Biochemist: A lone tyrosine lies among the leucines, prolines and glutamines of this site on Hda, the DnaA regulatory inactivator of Gammaproteobacteria. The binder is a nanobody, and both chains are numbered sequentially, with no antibody scheme.

The target: MTPDSATASNQSPQLPLQIGLQDETTFDNFLAREALAPLLDSMSRPHCEPLQFLHGAAGEGKSHLLQALCHATDGAVYLPLAVLLESPPSDLFQDLESSSLLALDDLDVIAGRREWEEALFHLINRARAAQCPLWMAARRPANDLGLQLADLSSRLAGGVTWALSAADDSDKQAILQFRARRKGLVLSESVAHYVCSRESRALADLMETLDRLDRASLQLQRPLTVPLIREVMAW

The starting nanobody: EVQLVESGGGLVQPGGSLTLSCAASGFKFNDINFAWYRQAPGKKRELVAFILPSGFKGYMDSVKGRFTISRDNAKNSVYLQMNSLRAEDTAVYYCAASRTGSTGPSWGQGTLVTVSS

Predicted starting complex, target first:
């Protein structure tokens, strides 16, 4: 048995890398709500449709789903555009269509930035030609982003669009209990309800609170009860 | 008021190592994305690496395999371990931070790294 010693010579893979060392943004850590079933099914299948666009309010799980998709797909590239805005987009997007899958998060931030809009338009065309699946996420529908380049707006409108509706209070409680169980914590209905009633409306804030409570429970060697939670959160 | 304070810069010989730190203060630390940028004299600012709250990270090709970005969410801090430094790594290094969905990052004042024999 000879190991495959395909030594990459002086040339590394062309692609800007995605390194997911460890992260909790996997499909296993995402509650598969019934309303999201068609989207999750689409994410699990080989794609004939190259362009997918997710939109929804902040905290509705767009970033989690894109990162989970990239985590599950060898050779995928994930780009959080909001933190990358000061890079020249032509350099950043070079050869990305050679990826197995490409995910662009925070698409809202490029609106009105001509260089970015033009670079994205060309990347979309290259990804289509290369049959590279391209997923994008924004807070608003493509028509509402304020894009200056009409050709880009048309490209986005021509793809498959997914609207993520806000999680209601019941959804948030279920998500909290689900994520707690994934951490090895069991939250009773009453405790979960208490946390949800005291915390903000954003799912991201609930997840941060859960992280704080998990750390506190471990440090104090105490189960999560309403009295403990009141102490830790100073509620 | 958000503040980002870089530290750890200095003079180092080619082949040497440095660790940069960026401490964030003045806001809740929950959905903050971090990036390191650098700007060499006479050049435009360029991305070096980024890291998400989840630990998801990426690097530009010029530093891949030599630099490692990391974060400590409990301390609201991000780090850049720079190994095998080269003269072309000489630059002012900037920490950038943004919340997901924001219009752009907040910046630190920068820390100088000089690689020379």
């Amino acid at each position: 048995m000879t190991p495959d010693s395909a030594t990459a010579s002086n040339q590394s893979p062309q692609l800007p890398l995605q390194i997911g060392l460890q992260d909790e943004t996997t499909f296993d850590n995402f509650l598969a709500r019934e309303a999201l079933a068609p989207l999750l099914d689409s994410m699990s299948r080989p794609h004939c449709e190259p362009l997918q666009f997710l939109h929804g309010a902040a905290g509705e799980g767009k970033s989690h789903l894109l990162q989970a998709l990239c985590h599950a797909t060898d050779g995928a590239v994930y780009l959080p555009l909001a933190v990358l805005l000061e890079s020249p987009p032509s350099d950043l997007f070079q050869d990305l269509e050679s990826s197995s899958l490409l995910a662009l998060d925070d698409l809202d931030v490029i609106a009105g930035r001509r260089e970015w809009e033009e670079a994205l338009f060309h990347l979309i065309n290259r990804a289509r030609a290369a049959q590279c699946p391209l997923w994008m996420a924004a807070r608003r529908p493509a028509n509402d982003l304020g894009l200056q380049l009409a050709d880009l707006s048309s490209r986005l409108a021509g793809g498959v669009t997914w609207a993520l509706s806000a999680a209601d209070d019941s959804d948030k409680q279920a998500i909290l209990q689900f994520r707690a169980r994934r951490k090895g914590l069991v939250l009773s209905e009453s405790v979960a309800h208490y946390v949800c009633s005291r915390e903000s409306r954003a799912l991201a804030d609930l997840m941060e609170t859960l992280d704080r409570l998990d750390r506190a429970s471990l440090q104090l060697q105490r189960p999560l009860t309403v009295p403990l939670i009141r102490e830790v959160m100073a509620w | 008021e958000v503040q980002l304070v870089e530290s750890g810069g200095g003079l180092v010989q080619p082949g040497g190592s440095l660790t940069l730190s960026c401490a964030a203060s003045g806001f809740k630390f929950n959905d903050i994305n971090f990036a390191w940028y650098r700007q060499a004299p006479g050049k435009k600012r360029e991305l070096v690496a980024f890291i998400l709250p989840s630990g998801f990270k990426g690097y530009m090709d010029s530093v891949k395999g030599r630099f490692t970005i990391s974060r400590d969410n409990a301390k609201n801090s991000v780090y850049l371990q720079m190994n095998s430094l080269r003269a072309e790594d000489t630059a002012v290094y900037y920490c950038a931070a943004s919340r997901t969905g924001s219009t752009g990052p907040s910046w630190g004042q920068g820390t100088l790294v000089t690689v020379s024999s």

Structural biologist: Every structure and every effect on binding here is computed, not measured.

Biochemist: The first mutant changes the binder's CDR1, with N to K at position 30 and D to K at position 31. N30 rests against the target's E208, while D31 has no stable partner. Would you expect the pair to help engagement?

Structural biologist: No, it should hinder engagement severely. No reliable pose emerges, so contacts cannot explain the loss or assign it to either lysine. A nearby glutamate is apparently no guarantee that positive charge will help.

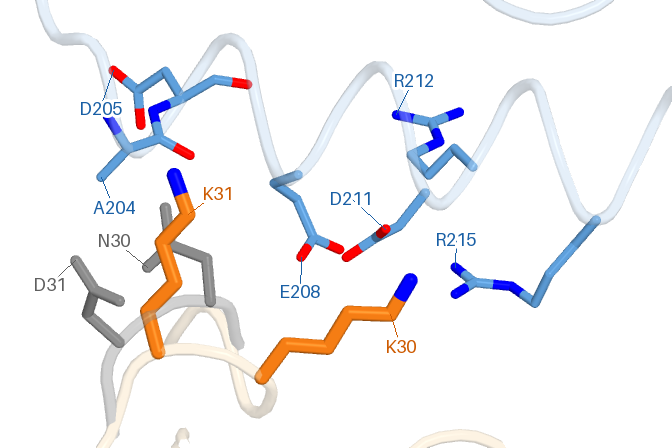
N to K at 30 and D to K at 31 are overlaid on the earlier pose near D205, E208 and R212, with old side chains gray, new ones orange and target residues blue. Each close-up shows one of several predicted models, with close polar atoms joined by dashes; some don't hold up in repeat predictions, and the text doesn't count them.

Biochemist: In CDR2, S54 hydrogen bonds to the target's Q67. How would you describe the impact of S to D at position 54?

Structural biologist: Strongly negative, most likely. This mutant cannot be placed with confidence either. One possibility is that the target's nearby D23 repels the new carboxylate.

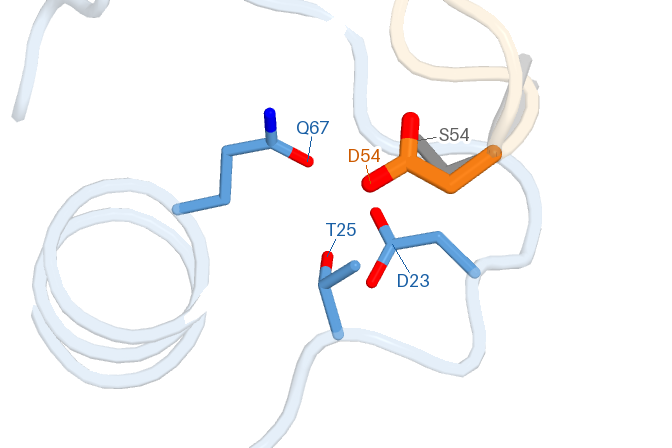
S to D at 54 is overlaid on the earlier pose beside target D23, T25 and Q67.

Biochemist: Take F to T at position 56 with P to L at position 105. F56 lies against the target's Q67 and that tyrosine, Y78, while P105 in CDR3 grazes its A82. Does Hda get a stronger partner?

Structural biologist: Yes, a stronger one is predicted, and it becomes the baseline. T56 packs against the target's L21 and hydrogen bonds to Q67, while L105 brushes A82, V83, L85 and E86. Elsewhere, the binder's K57 pairs backbones with target G20, its F50 reaches I19, and its Y37 bonds to the backbone of E86. A smaller residue at 56 may let CDR2 settle closer, though the two mutations cannot be credited separately.

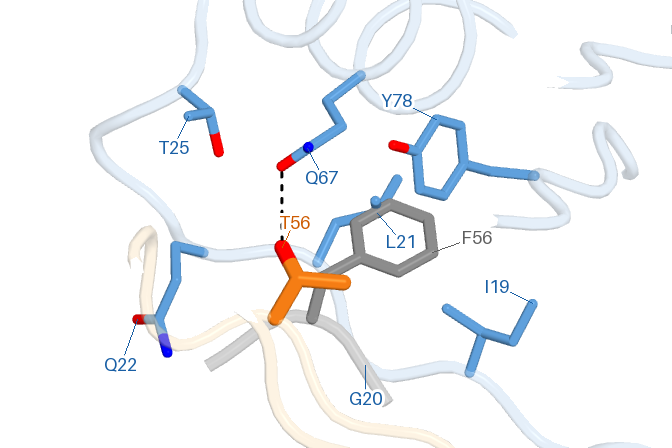
F to T at 56 is shown with target G20, L21, Q67 and Y78.

Biochemist: The backbone of binder G55 hydrogen bonds to the target's Q22. How does G to N at position 55 fare against the new baseline?

Structural biologist: It fares better in the prediction and is carried forward. N55 keeps that bond and also leans on Q22. Having a side chain probably adds contact, and it may steady a turn that glycine leaves flexible.

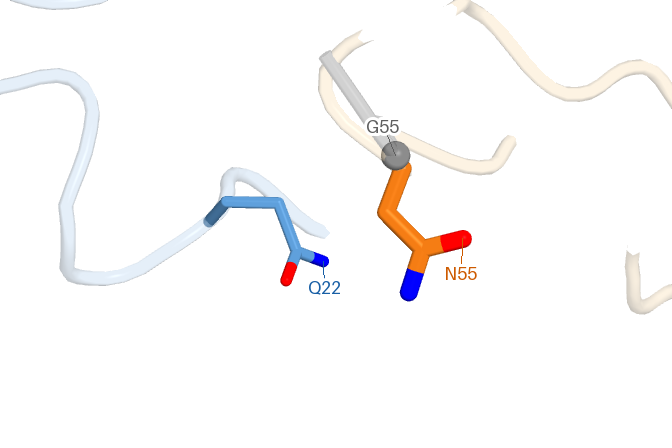
G to N at 55 is shown beside target Q22.

Biochemist: The binder's T56 now touches target L21 and bonds to Q67. How would you classify binding after T to V at position 56?

Structural biologist: Decreased, as modelled, so threonine stays. Valine fits against the target's L21, Q67 and Y78 but makes no hydrogen bond. The two side chains have nearly the same shape, which suggests that the hydroxyl is what matters.

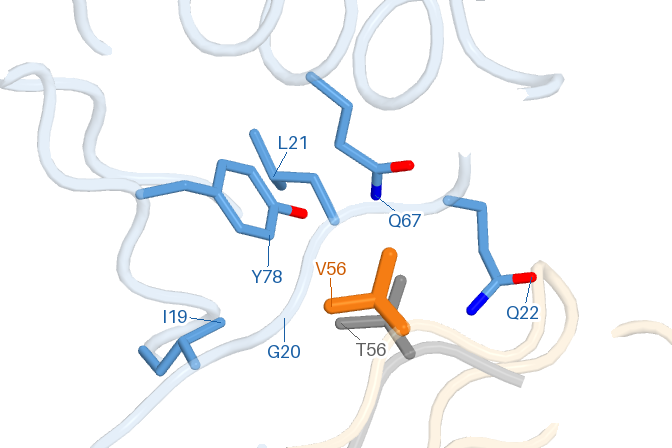
T to V at 56 is shown with target L21, Q67 and Y78.

Biochemist: Starting from those same threonine contacts, how would binding shift with T to R at position 56?

Structural biologist: It would likely weaken. Arginine forms a salt bridge with the target's D23 and lies against Y78, but the Q67 bond goes and the pose moves. Although binder L105 gains contact with V83, N30 loses a bond to target D205, F50 leaves I19, and N55 stops packing against Q22. The long side chain seems to disturb more than its salt bridge repays.

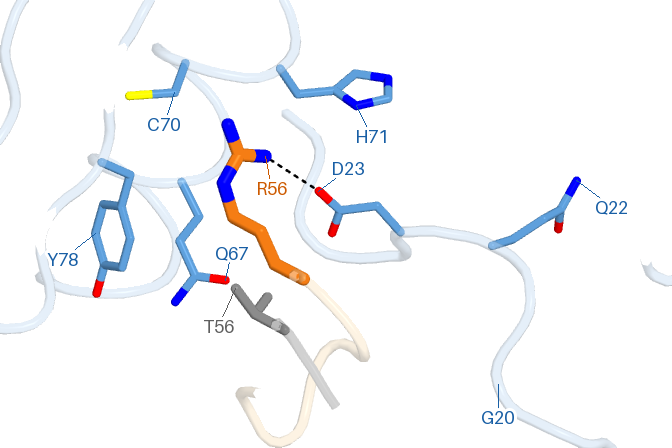
T to R at 56 is shown with target D23, Q67 and Y78.

Biochemist: In the baseline, N30 bonds to the target's D205 and touches E208, and L105 rests on its E86. Should N to S at position 30 with L to A at position 105 help engagement?

Structural biologist: No, it should hinder it greatly. S30 keeps the D205 bond but not the E208 contact, and A105 has no lasting partner. Binder L52 picks up V83, but the bonds from Y37 to target E86 and from S54 to Q67 vanish, as does the contact of S98 with A82. Shorter side chains may loosen the wider interface, with either mutation or both responsible.

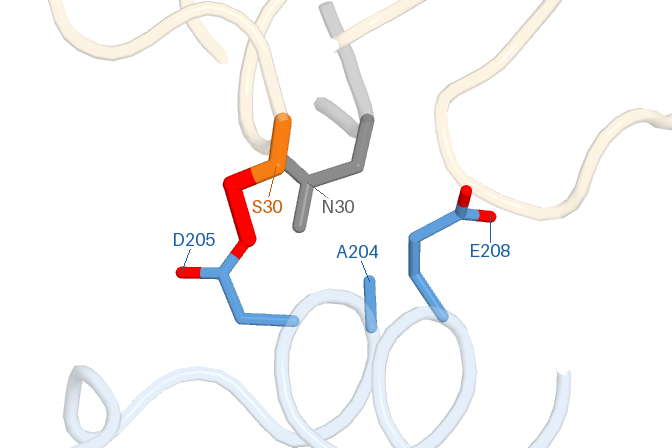
N to S at 30 is shown with target A204, D205 and E208.

Biochemist: Binder N55 bonds to and packs against target Q22, and Y59 pairs backbones with Q18. What is the impact of N to T at position 55 with Y to V at position 59?

Structural biologist: Negligible, most likely, so the baseline stands. T55 hydrogen bonds to Q22, the binder's T56 gains a bond to that residue's backbone, and V59 keeps the Q18 pairing. A main-chain contact plausibly has little need of the aromatic ring.

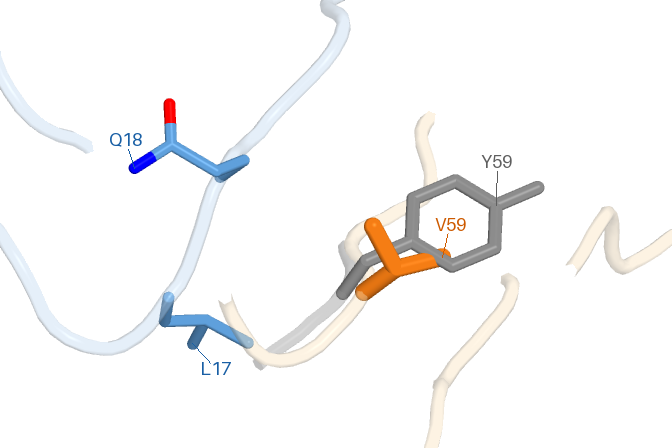
Y to V at 59 is shown beside target L17 and Q18.

Biochemist: In CDR3, S98 sits against the target's A82, and the backbone of T103 bonds to its R113. Does S to M at position 98 with T to W at position 103 make a stronger partner?

Structural biologist: No, a far weaker one is predicted. Both replacements are much bulkier, so crowding is conceivable, but there is no trustworthy pose to show it.

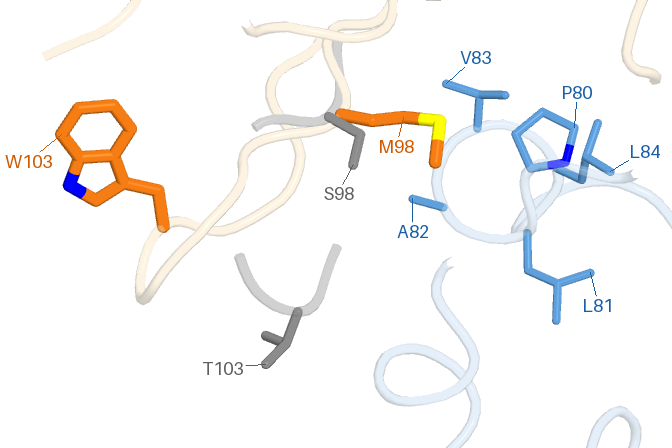
S to M at 98 and T to W at 103 are overlaid on the earlier pose near target P80 through L84.

Biochemist: Back to the binder's T56, with its contacts to target L21 and Q67. How does T to N at position 56 fare?

Structural biologist: About equally, by prediction, and threonine is retained. N56 preserves both contacts, touches the target's Q22, and bonds to T25 and the Q22 backbone. Meanwhile, binder N30 and T103 lose their bonds to D205 and R113. The gains may offset the losses, and the result fits a preference for a compact polar partner for Q67.

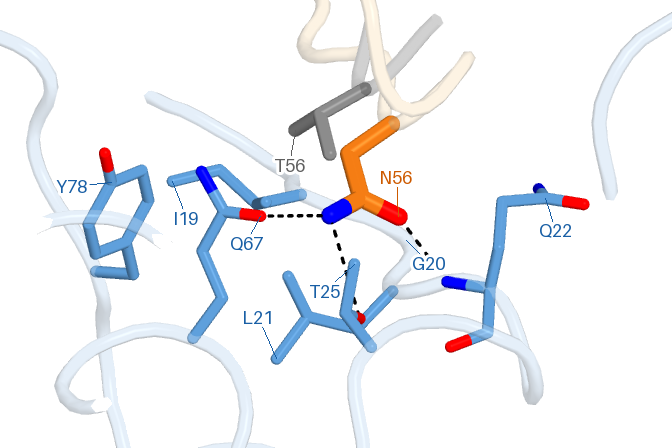
T to N at 56 is shown with target L21, Q22, T25 and Q67.

Biochemist: Binder N55 engages target Q22, and S98 meets A82. Classify the effect on binding of N to G at position 55 with S to L at position 98.

Structural biologist: A computed decrease. G55 only skims Q22, while L98 still rests on A82. That agrees with the earlier advantage of asparagine over glycine, although leucine may contribute too.

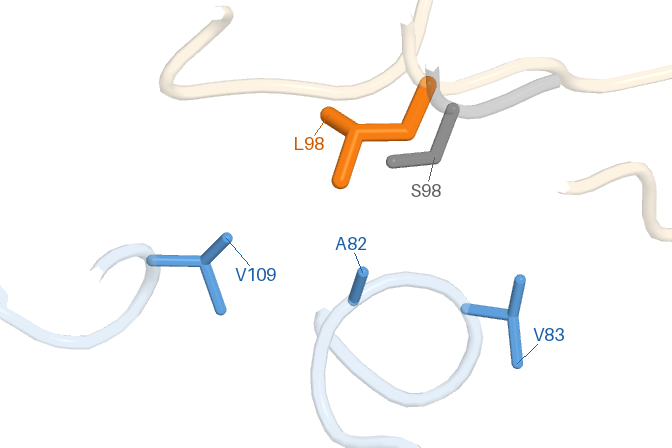
S to L at 98 is shown with target A82, V83 and V109.

Biochemist: How would binding shift with T to E at position 103, where the binder's backbone bonds to target R113?

Structural biologist: It would probably not shift, and the mutation is left behind. E103 makes only glancing contact with the target's L85, V109 and R113, with no salt bridge. The backbone bond disappears, as does the bond from binder N30 to D205, so neither looks essential.

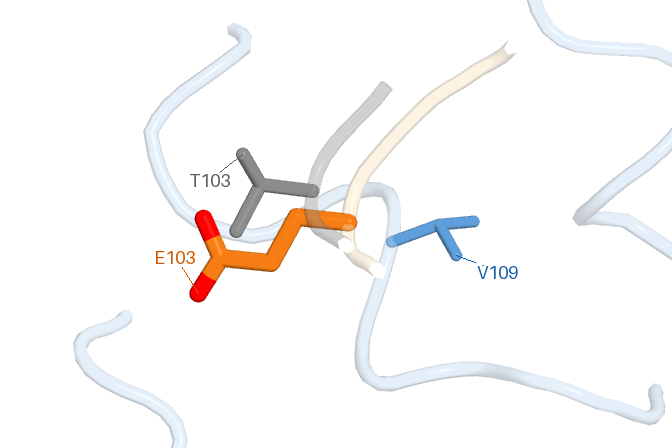
T to E at 103 is shown beside target V109.

Biochemist: T100 in CDR3 just brushes the target's A58. Would you expect T to P at position 100 to help engagement?

Structural biologist: Yes, it should help, and this mutant becomes the baseline. P100 merely grazes the target's R139, and binder N30 loses its D205 bond, so the contacts do not explain the gain. Proline might hold the loop in a suitable shape.

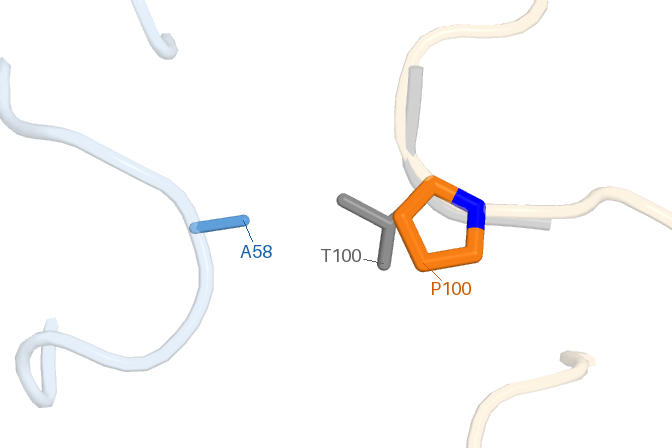
T to P at 100 is shown beside target A58.

Biochemist: N33 in CDR1 lies against the target's V83, and S54 bonds to its Q67. What impact would N to P at position 33 with S to D at position 54 have?

Structural biologist: Negative, most likely. P33 still meets V83, but D54 loses the hydrogen bond and only skirts the target's Q22, T25 and Q67. Aspartate is the likelier cause, given its poor showing alone, though proline cannot be cleared.

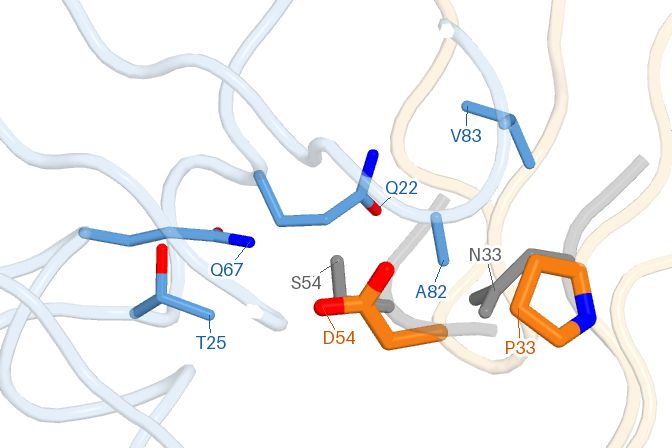
S to D at 54 and N to P at 33 are shown with target Q22, T25, Q67 and V83.

Biochemist: Consider N to A at position 55 with Y to E at position 59, where the old residues engage target Q22 and the Q18 backbone. Is that a stronger partner?

Structural biologist: No, an equivalent one is expected, so the baseline holds. A55 keeps both the backbone bond and the packing with Q22, E59 still pairs with Q18, and binder M60 gains contact with target L17. Even a methyl group may be enough at 55.

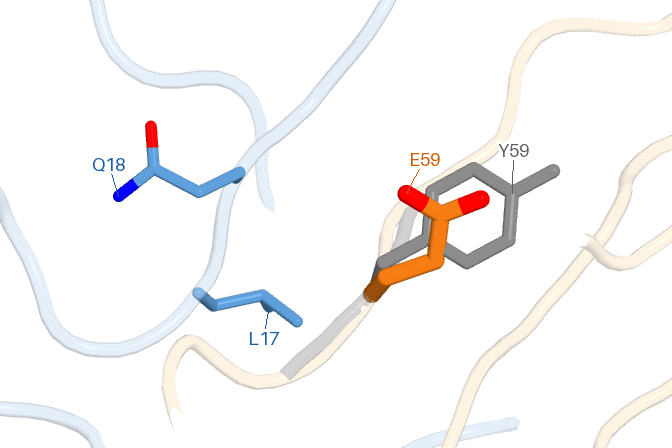
Y to E at 59 is shown beside target L17 and Q18.

Biochemist: Which design comes out best overall?

Structural biologist: The one carrying G to N at position 55, F to T at position 56, T to P at position 100 and P to L at position 105. Its predicted binding is far better than the starting design's, and its interface is modelled with confidence.

Its sequence: EVQLVESGGGLVQPGGSLTLSCAASGFKFNDINFAWYRQAPGKKRELVAFILPSNTKGYMDSVKGRFTISRDNAKNSVYLQMNSLRAEDTAVYYCAASRPGSTGLSWGQGTLVTVSS

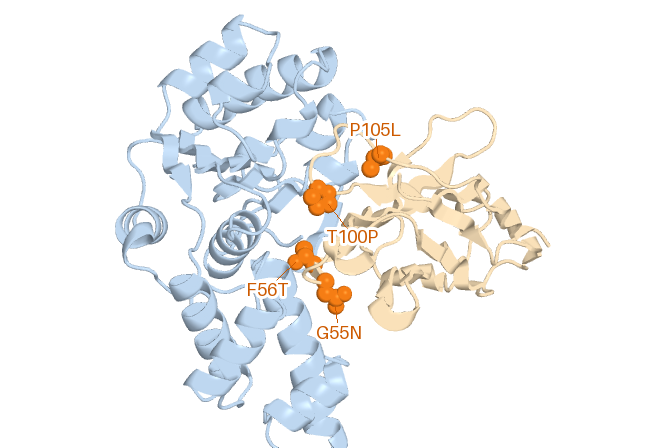
The whole final complex shows the target in pale blue and the binder in pale orange, with side chains that differ from the start as orange spheres.

Biochemist: So what does this target want from a binder?

Structural biologist: The predictions favor a hydrophobic center, with binder L47, F50 and L52 covering the target's L17, I19, Y78, P80, V83 and L84, though no mutant probes those three positions. Alongside it, binder K57, Y59 and D61 pair backbones with target G20, Q18 and P16, while binder Y37, L105 and W107 gather around E86.

In CDR2, they favor compact, neutral hydrogen-bonding partners for the target's Q67: serine at 54, and threonine or asparagine at 56. Position 55 seems to want a small side chain next to target Q22, and 59 appears tolerant. In CDR3 they favor proline at 100 and keeping leucine at 105, although that leucine is never assessed alone.

They disfavor aspartate at 54, glycine at 55, and valine or arginine at 56. On the evidence of paired mutations only, they also discourage lysines at 30 and 31, shortening 30 and 105 together, and added bulk at 98 and 103.